Scientist: The target is a Campylobacterales protein containing a HicB-like antitoxin domain.

Target sequence: MKKNLDYYMNLDYEIIVKKVKPEDGAGWFAYYKDFKGVMGDGESADEALQSAQEAFKAFVTVMLESKESIAEPNEADKSLRINISMPERLVKKIDDFIAPLHLTRSAFLQKVAMKEIGA

Starting nanobody, numbered sequentially: QVQLQESGGGLVQAGGSLRLSCAASGNISSNTVLGWYRQAPGKEREFVAGILGSGTAYADSVKGRFTISRDNAKNTVYLQMNSLKPEDTAVYYCAAINADTLEEYWGQGTQVTVSS

Colleague: The structures and binding effects here are all computed, and would need experiments to confirm them.

Scientist: The binder's Asn98, in CDR3, only grazes the target's Thr61. What would N98P do to engagement?

Colleague: Probably weaken it greatly. No reliable bound structure emerges. Proline may restrict the loop unfavorably in this sequence, but so slight a contact explains little.

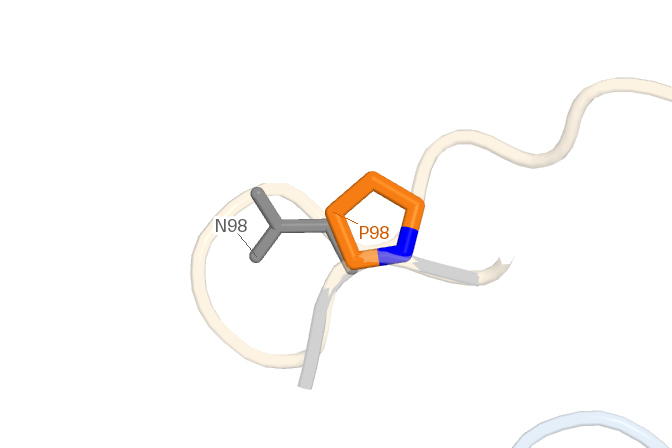
N98P overlaid on the earlier pose, old side chain gray and new orange, with no target residue (otherwise blue) near enough to draw. The close-ups each come from a single predicted structure, whose polar contacts are dashed; some don't hold up in repeat predictions, and the text doesn't count them.

Scientist: Next door, Ala99 rests against the target's Thr61. How would affinity compare with A99N?

Colleague: It is predicted to be far lower than for the incumbent, our best design so far. The binding geometry becomes uncertain, perhaps because asparagine is too large there.

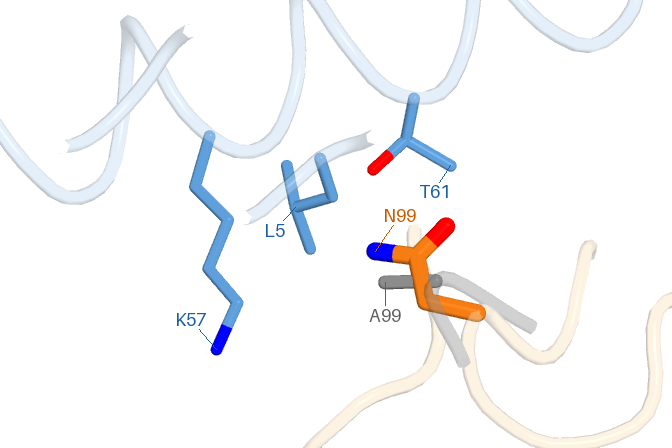
A99N overlaid on the earlier pose, with target Leu5, Lys57 and Thr61.

Scientist: CDR3's Ile97 lies against Thr61 and Glu65 on the target's helix. What do you expect from I97F?

Colleague: Probably much weaker binding. The nanobody cannot be placed with confidence, and I suspect the ring crowds the helix.

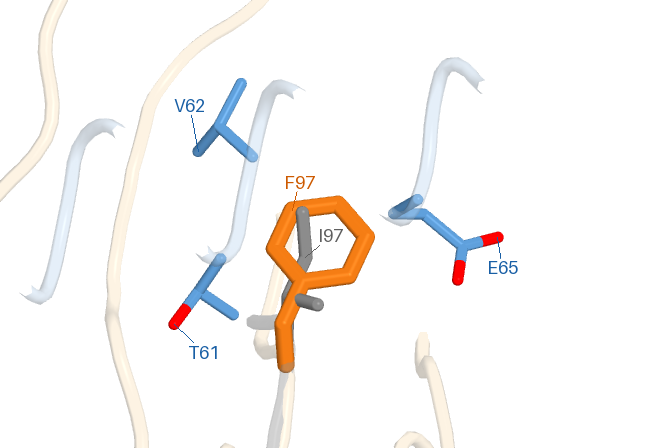
I97F with target Thr61, Val62 and Glu65.

Scientist: The binder's Leu52 and Leu102 touch target Lys57 and Leu64, respectively, and its Tyr58 shares a backbone hydrogen bond with target Gly37. Do L52P, Y58L and L102Q together strengthen or weaken binding?

Colleague: They are predicted to weaken it sharply, leaving no dependable pose. Proline could distort CDR2 and glutamine could cost nonpolar contact, but their effects aren't separable.

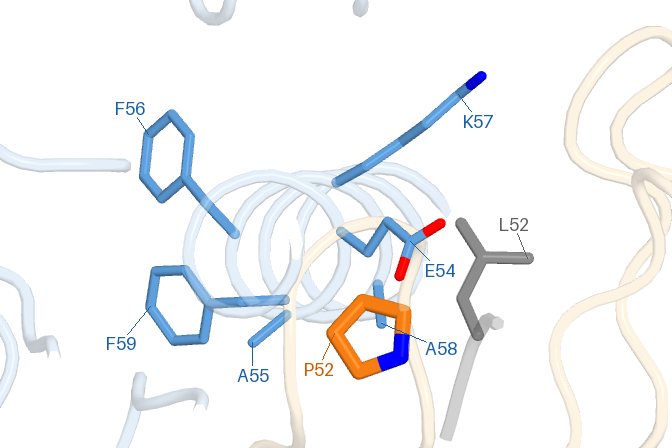
L52P overlaid on the earlier pose, with target Glu54 through Phe59.

Scientist: In CDR2, Ile51 has no steady contact, Ser54 hydrogen-bonds to target Ser51 and Glu54, and Tyr58 pairs with target Gly37. Does combining I51P, S54G and Y58K sacrifice strength?

Colleague: Yes, a great deal in the prediction, with no convincing complex. Losing the serine hydroxyl or disturbing the backbone could each contribute.

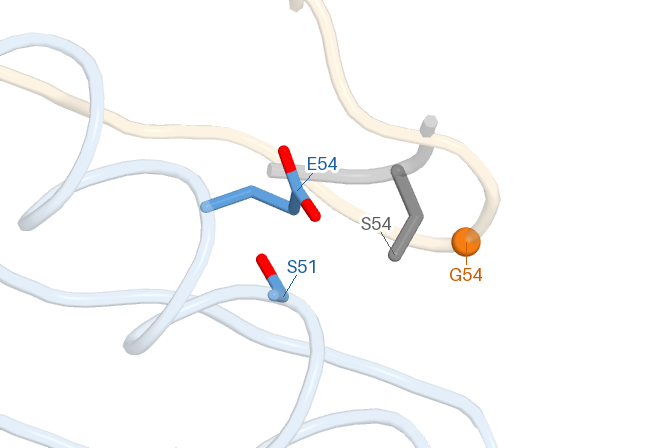
S54G with target Ser51 and Glu54.

Scientist: Would Y58V alone, at that backbone link to target Gly37, outperform the incumbent?

Colleague: Yes, it is predicted to, and it becomes the incumbent. Val58 keeps the hydrogen bond and also nestles against Gly37, though the binder's Lys63 loses contact with target Met39. A compact nonpolar side chain may fit well beside glycine.

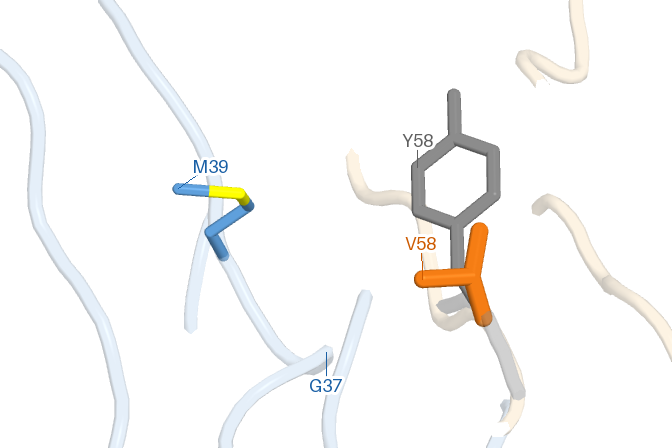
Y58V with target Gly37 and Met39.

Scientist: In CDR2, Leu52 touches target Lys57, Ala57 touches target Phe59, and Gly55 skims target Met39, Ser51, Glu54 and Ala55. Predict engagement with L52N, G55Y and A57L.

Colleague: Probably far weaker, with no trustworthy pose. Enlarging two small residues may hold CDR2 off the helix, though no single mutation can be blamed.

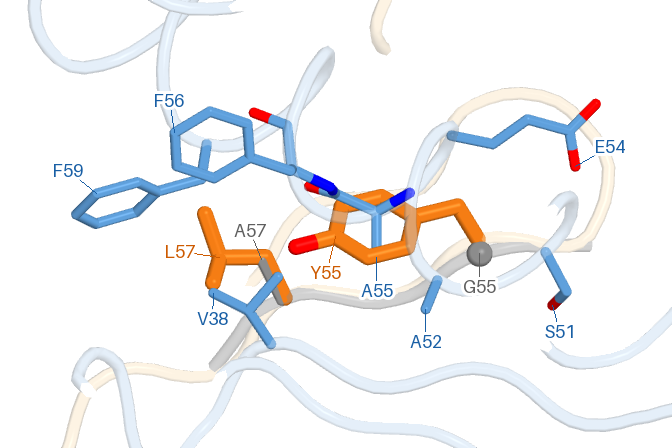
G55Y and A57L overlaid on the earlier pose, with target residues including Val38, Ala55 and Phe59.

Scientist: CDR3's Glu104 presses against the target's Glu65, both negatively charged. How would affinity compare with E104N?

Colleague: Predicted affinity is roughly unchanged, so the incumbent stays. Asn104 touches and hydrogen-bonds to Glu65, and binder Leu52 gains contact with target Ala58. Apparently, removing the repulsion is not enough, perhaps because the new bond only replaces bonds to water.

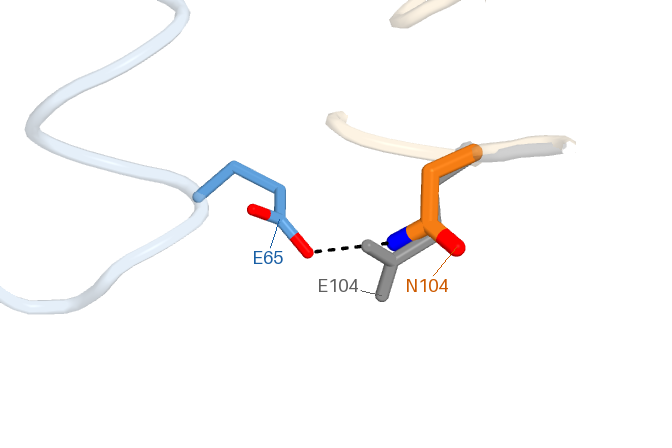
E104N with target Glu65.

Scientist: CDR2's Gly53 just brushes target Glu54. What would G53Y do, if anything?

Colleague: Probably weaken binding. Tyr53 leans on Glu54, but binder Ser54 loses its backbone hydrogen bond to target Ser51, suggesting that the ring shifts the loop.

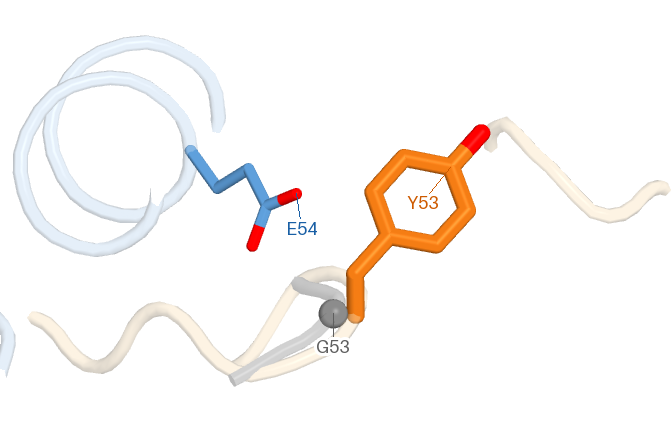
G53Y with target Glu54.

Scientist: The binder's Leu52 meets target Lys57, its Thr56 pairs backbones with target Met39, and its Ile97 meets target Thr61 and Glu65. Do L52F, T56P and I97L strengthen or weaken binding?

Colleague: They are predicted to weaken it severely, and the pose is unresolved. Proline lacks the amide hydrogen used in strand pairing, which makes it a suspect, but the other mutations may matter too.

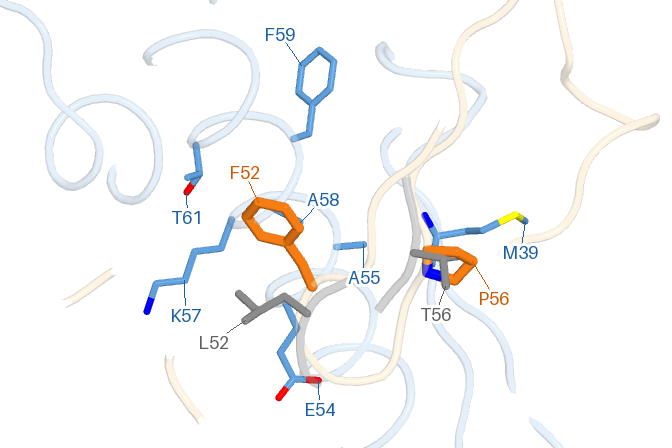
L52F and T56P overlaid on the earlier pose, with target residues including Met39, Lys57 and Ala58.

Scientist: The binder's Ile51, Gly53 and Asn98 lightly touch target Ala58, Glu54 and Thr61, respectively. Do I51R, G53R and N98P sacrifice strength?

Colleague: Yes, computed strength falls steeply, with no credible docking. Two long, charged side chains may be hard to accommodate in CDR2, although the cause isn't isolated.

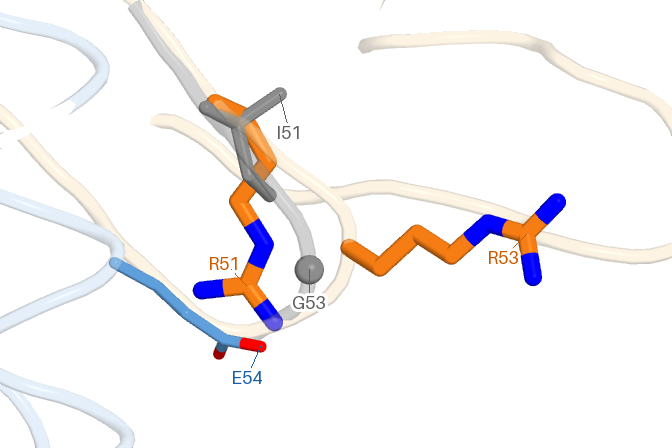
G53R and I51R overlaid on the earlier pose, with target Glu54.

Scientist: Binder Thr56 pairs with target Met39, while binder Asn98 grazes target Thr61 and Ala99 rests on it. Would T56Y, N98P and A99S outperform the incumbent?

Colleague: Yes, in the prediction, and all three join Y58V in the incumbent. Tyr56 keeps the backbone bond and adds packing against Met39, while Pro98 and Ser99 meet Thr61 as their predecessors do. Binder Leu52, Ala57 and Leu102 gain contacts with target Ala58, Val38 and Thr61, respectively; binder Tyr37 and Ala57 lose target Val62 and Phe59.

An aromatic ring against methionine is a plausible benefit, but no mutation earns sole credit. N98P fares badly alone, so its effect seems to depend on its companions in a way the contacts don't explain.

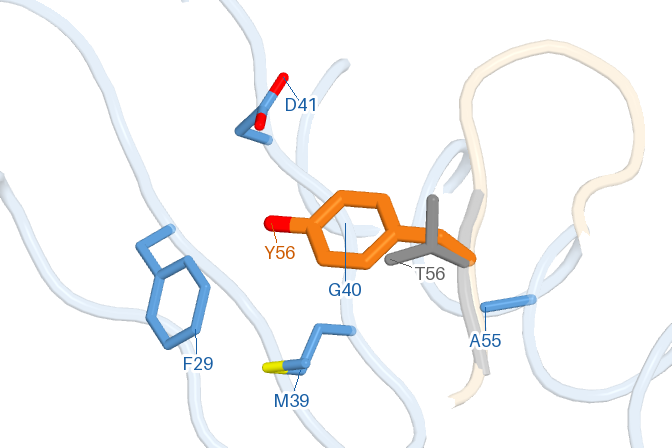
T56Y with target Phe29, Met39, Gly40, Asp41 and Ala55.

Scientist: Back to binder Ile97, against target Thr61 and Glu65. Predict engagement with I97Y.

Colleague: Probably much weaker, with no reliable placement. Together with phenylalanine's result, that suggests too little room for a ring.

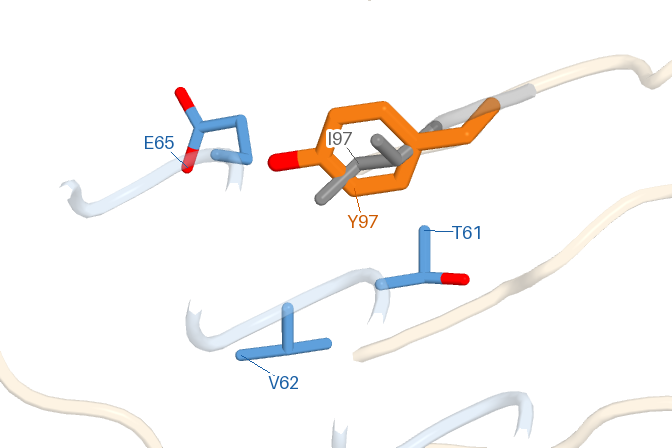
I97Y overlaid on the earlier pose, with target Thr61, Val62 and Glu65.

Scientist: Imagine changing only G55N, where the binder's glycine skims target Met39, Ser51, Glu54 and Ala55. How would affinity compare?

Colleague: It is expected to be far lower, and no clear binding mode emerges. This turn may need glycine's small size or its unusual backbone angles.

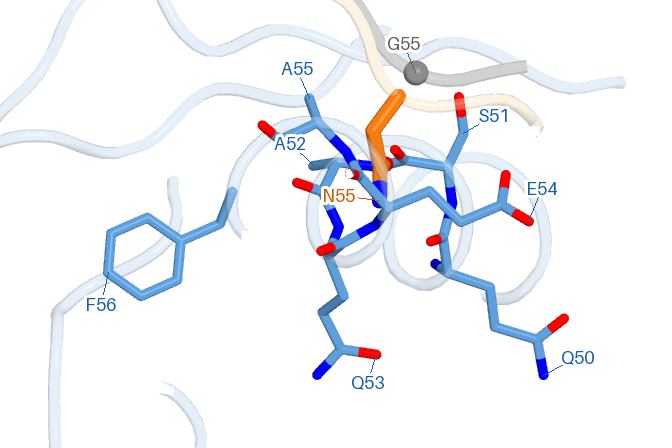
G55N overlaid on the earlier pose, with target Gln50 through Phe56.

Scientist: The binder's Val58 both hydrogen-bonds to and sits against target Gly37. What do you expect from V58T?

Colleague: Probably much weaker binding. The backbone bond survives, but neither Thr58 nor binder Lys63 packs against Gly37, and binder Ala57 loses target Val38. Threonine has nearly valine's shape, so swapping a methyl for a hydroxyl likely spoils a nonpolar fit.

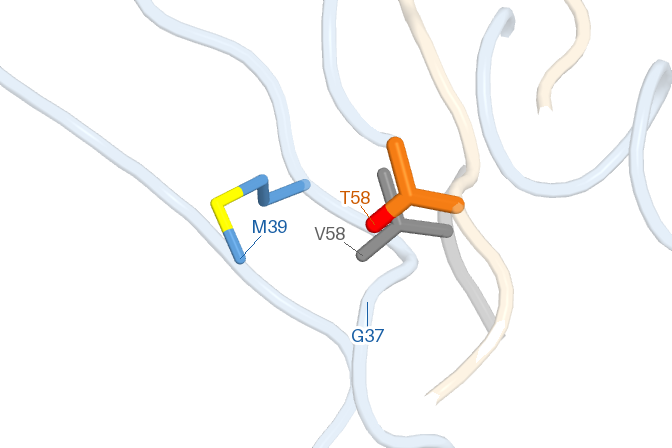
V58T with target Gly37 and Met39.

Scientist: Binder Glu104 still lies against the like-charged target Glu65. Does E104V strengthen or weaken binding?

Colleague: It is predicted to strengthen it, and joins the incumbent. Val104 keeps the packing without the repulsion, and binder Leu102 now reaches Glu65 too. Since asparagine brings no gain in the earlier background, nonpolar contact with glutamate's carbon chain may matter beyond removing the charge.

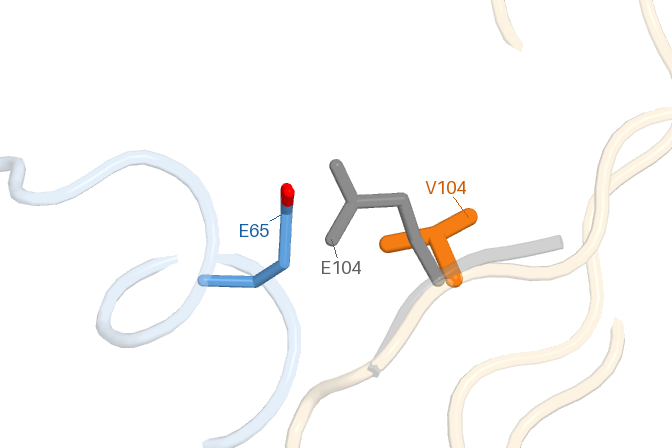
E104V with target Glu65.

Scientist: Binder Gly55 skims the target's helix and Met39, Tyr56 bonds to and packs against that methionine, and Leu102 touches target Thr61, Leu64 and Glu65. Do G55S, Y56V and L102M sacrifice strength?

Colleague: Yes, the predicted loss is large, and the pose is uncertain. Crowding at position 55 or losing the ring at 56 could be responsible, but neither is tested alone here.

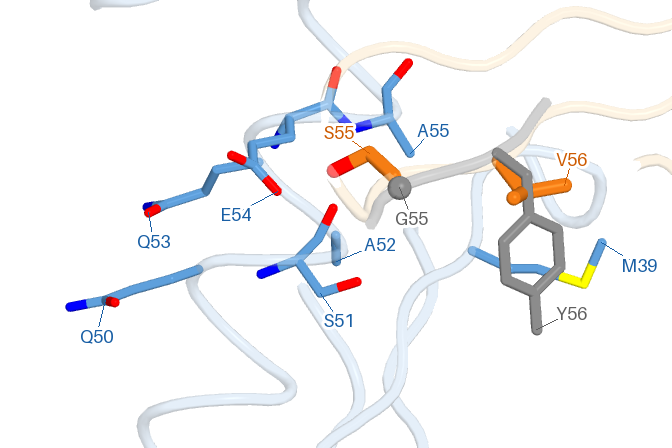
Y56V and G55S overlaid on the earlier pose, with target Met39 and Gln50 through Ala55.

Scientist: Which design comes out best?

Colleague: The one carrying T56Y, Y58V, N98P, A99S and E104V. It is predicted to bind far better than the start, with a confidently modelled interface.

Its sequence: QVQLQESGGGLVQAGGSLRLSCAASGNISSNTVLGWYRQAPGKEREFVAGILGSGYAVADSVKGRFTISRDNAKNTVYLQMNSLKPEDTAVYYCAAIPSDTLEVYWGQGTQVTVSS

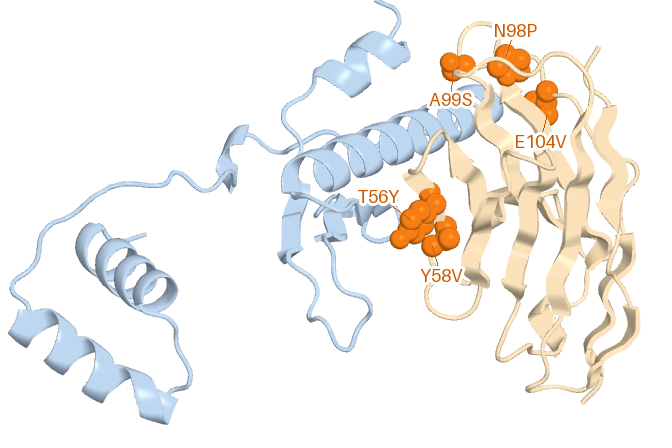
The final complex, target pale blue and binder pale orange, with mutated side chains as orange spheres.

Scientist: So what does this target want from a binder?

Colleague: The predictions favor a CDR2 that pairs backbones with target Met39 and Gly37, with tyrosine at binder position 56 and compact, nonpolar valine at 58. They favor keeping Gly53 and Gly55 around Ser54, which hydrogen-bonds to target Ser51 and Glu54.

Along the target's helix, from Glu54 to Glu65, the favored binder surface is largely nonpolar: Val33, Phe47, Leu52, Ile97, Leu102 and Val104. Binder Asn31 adds a hydrogen bond to target Lys57, and a small residue at 99 fits against target Thr61.

The predictions argue against rings at binder positions 53 and 97, asparagine at 55 or 99, threonine at 58, and a negative charge facing target Glu65. Proline in CDR2 appears only in combinations that fare badly, and Pro98 is favored only alongside Tyr56 and Ser99.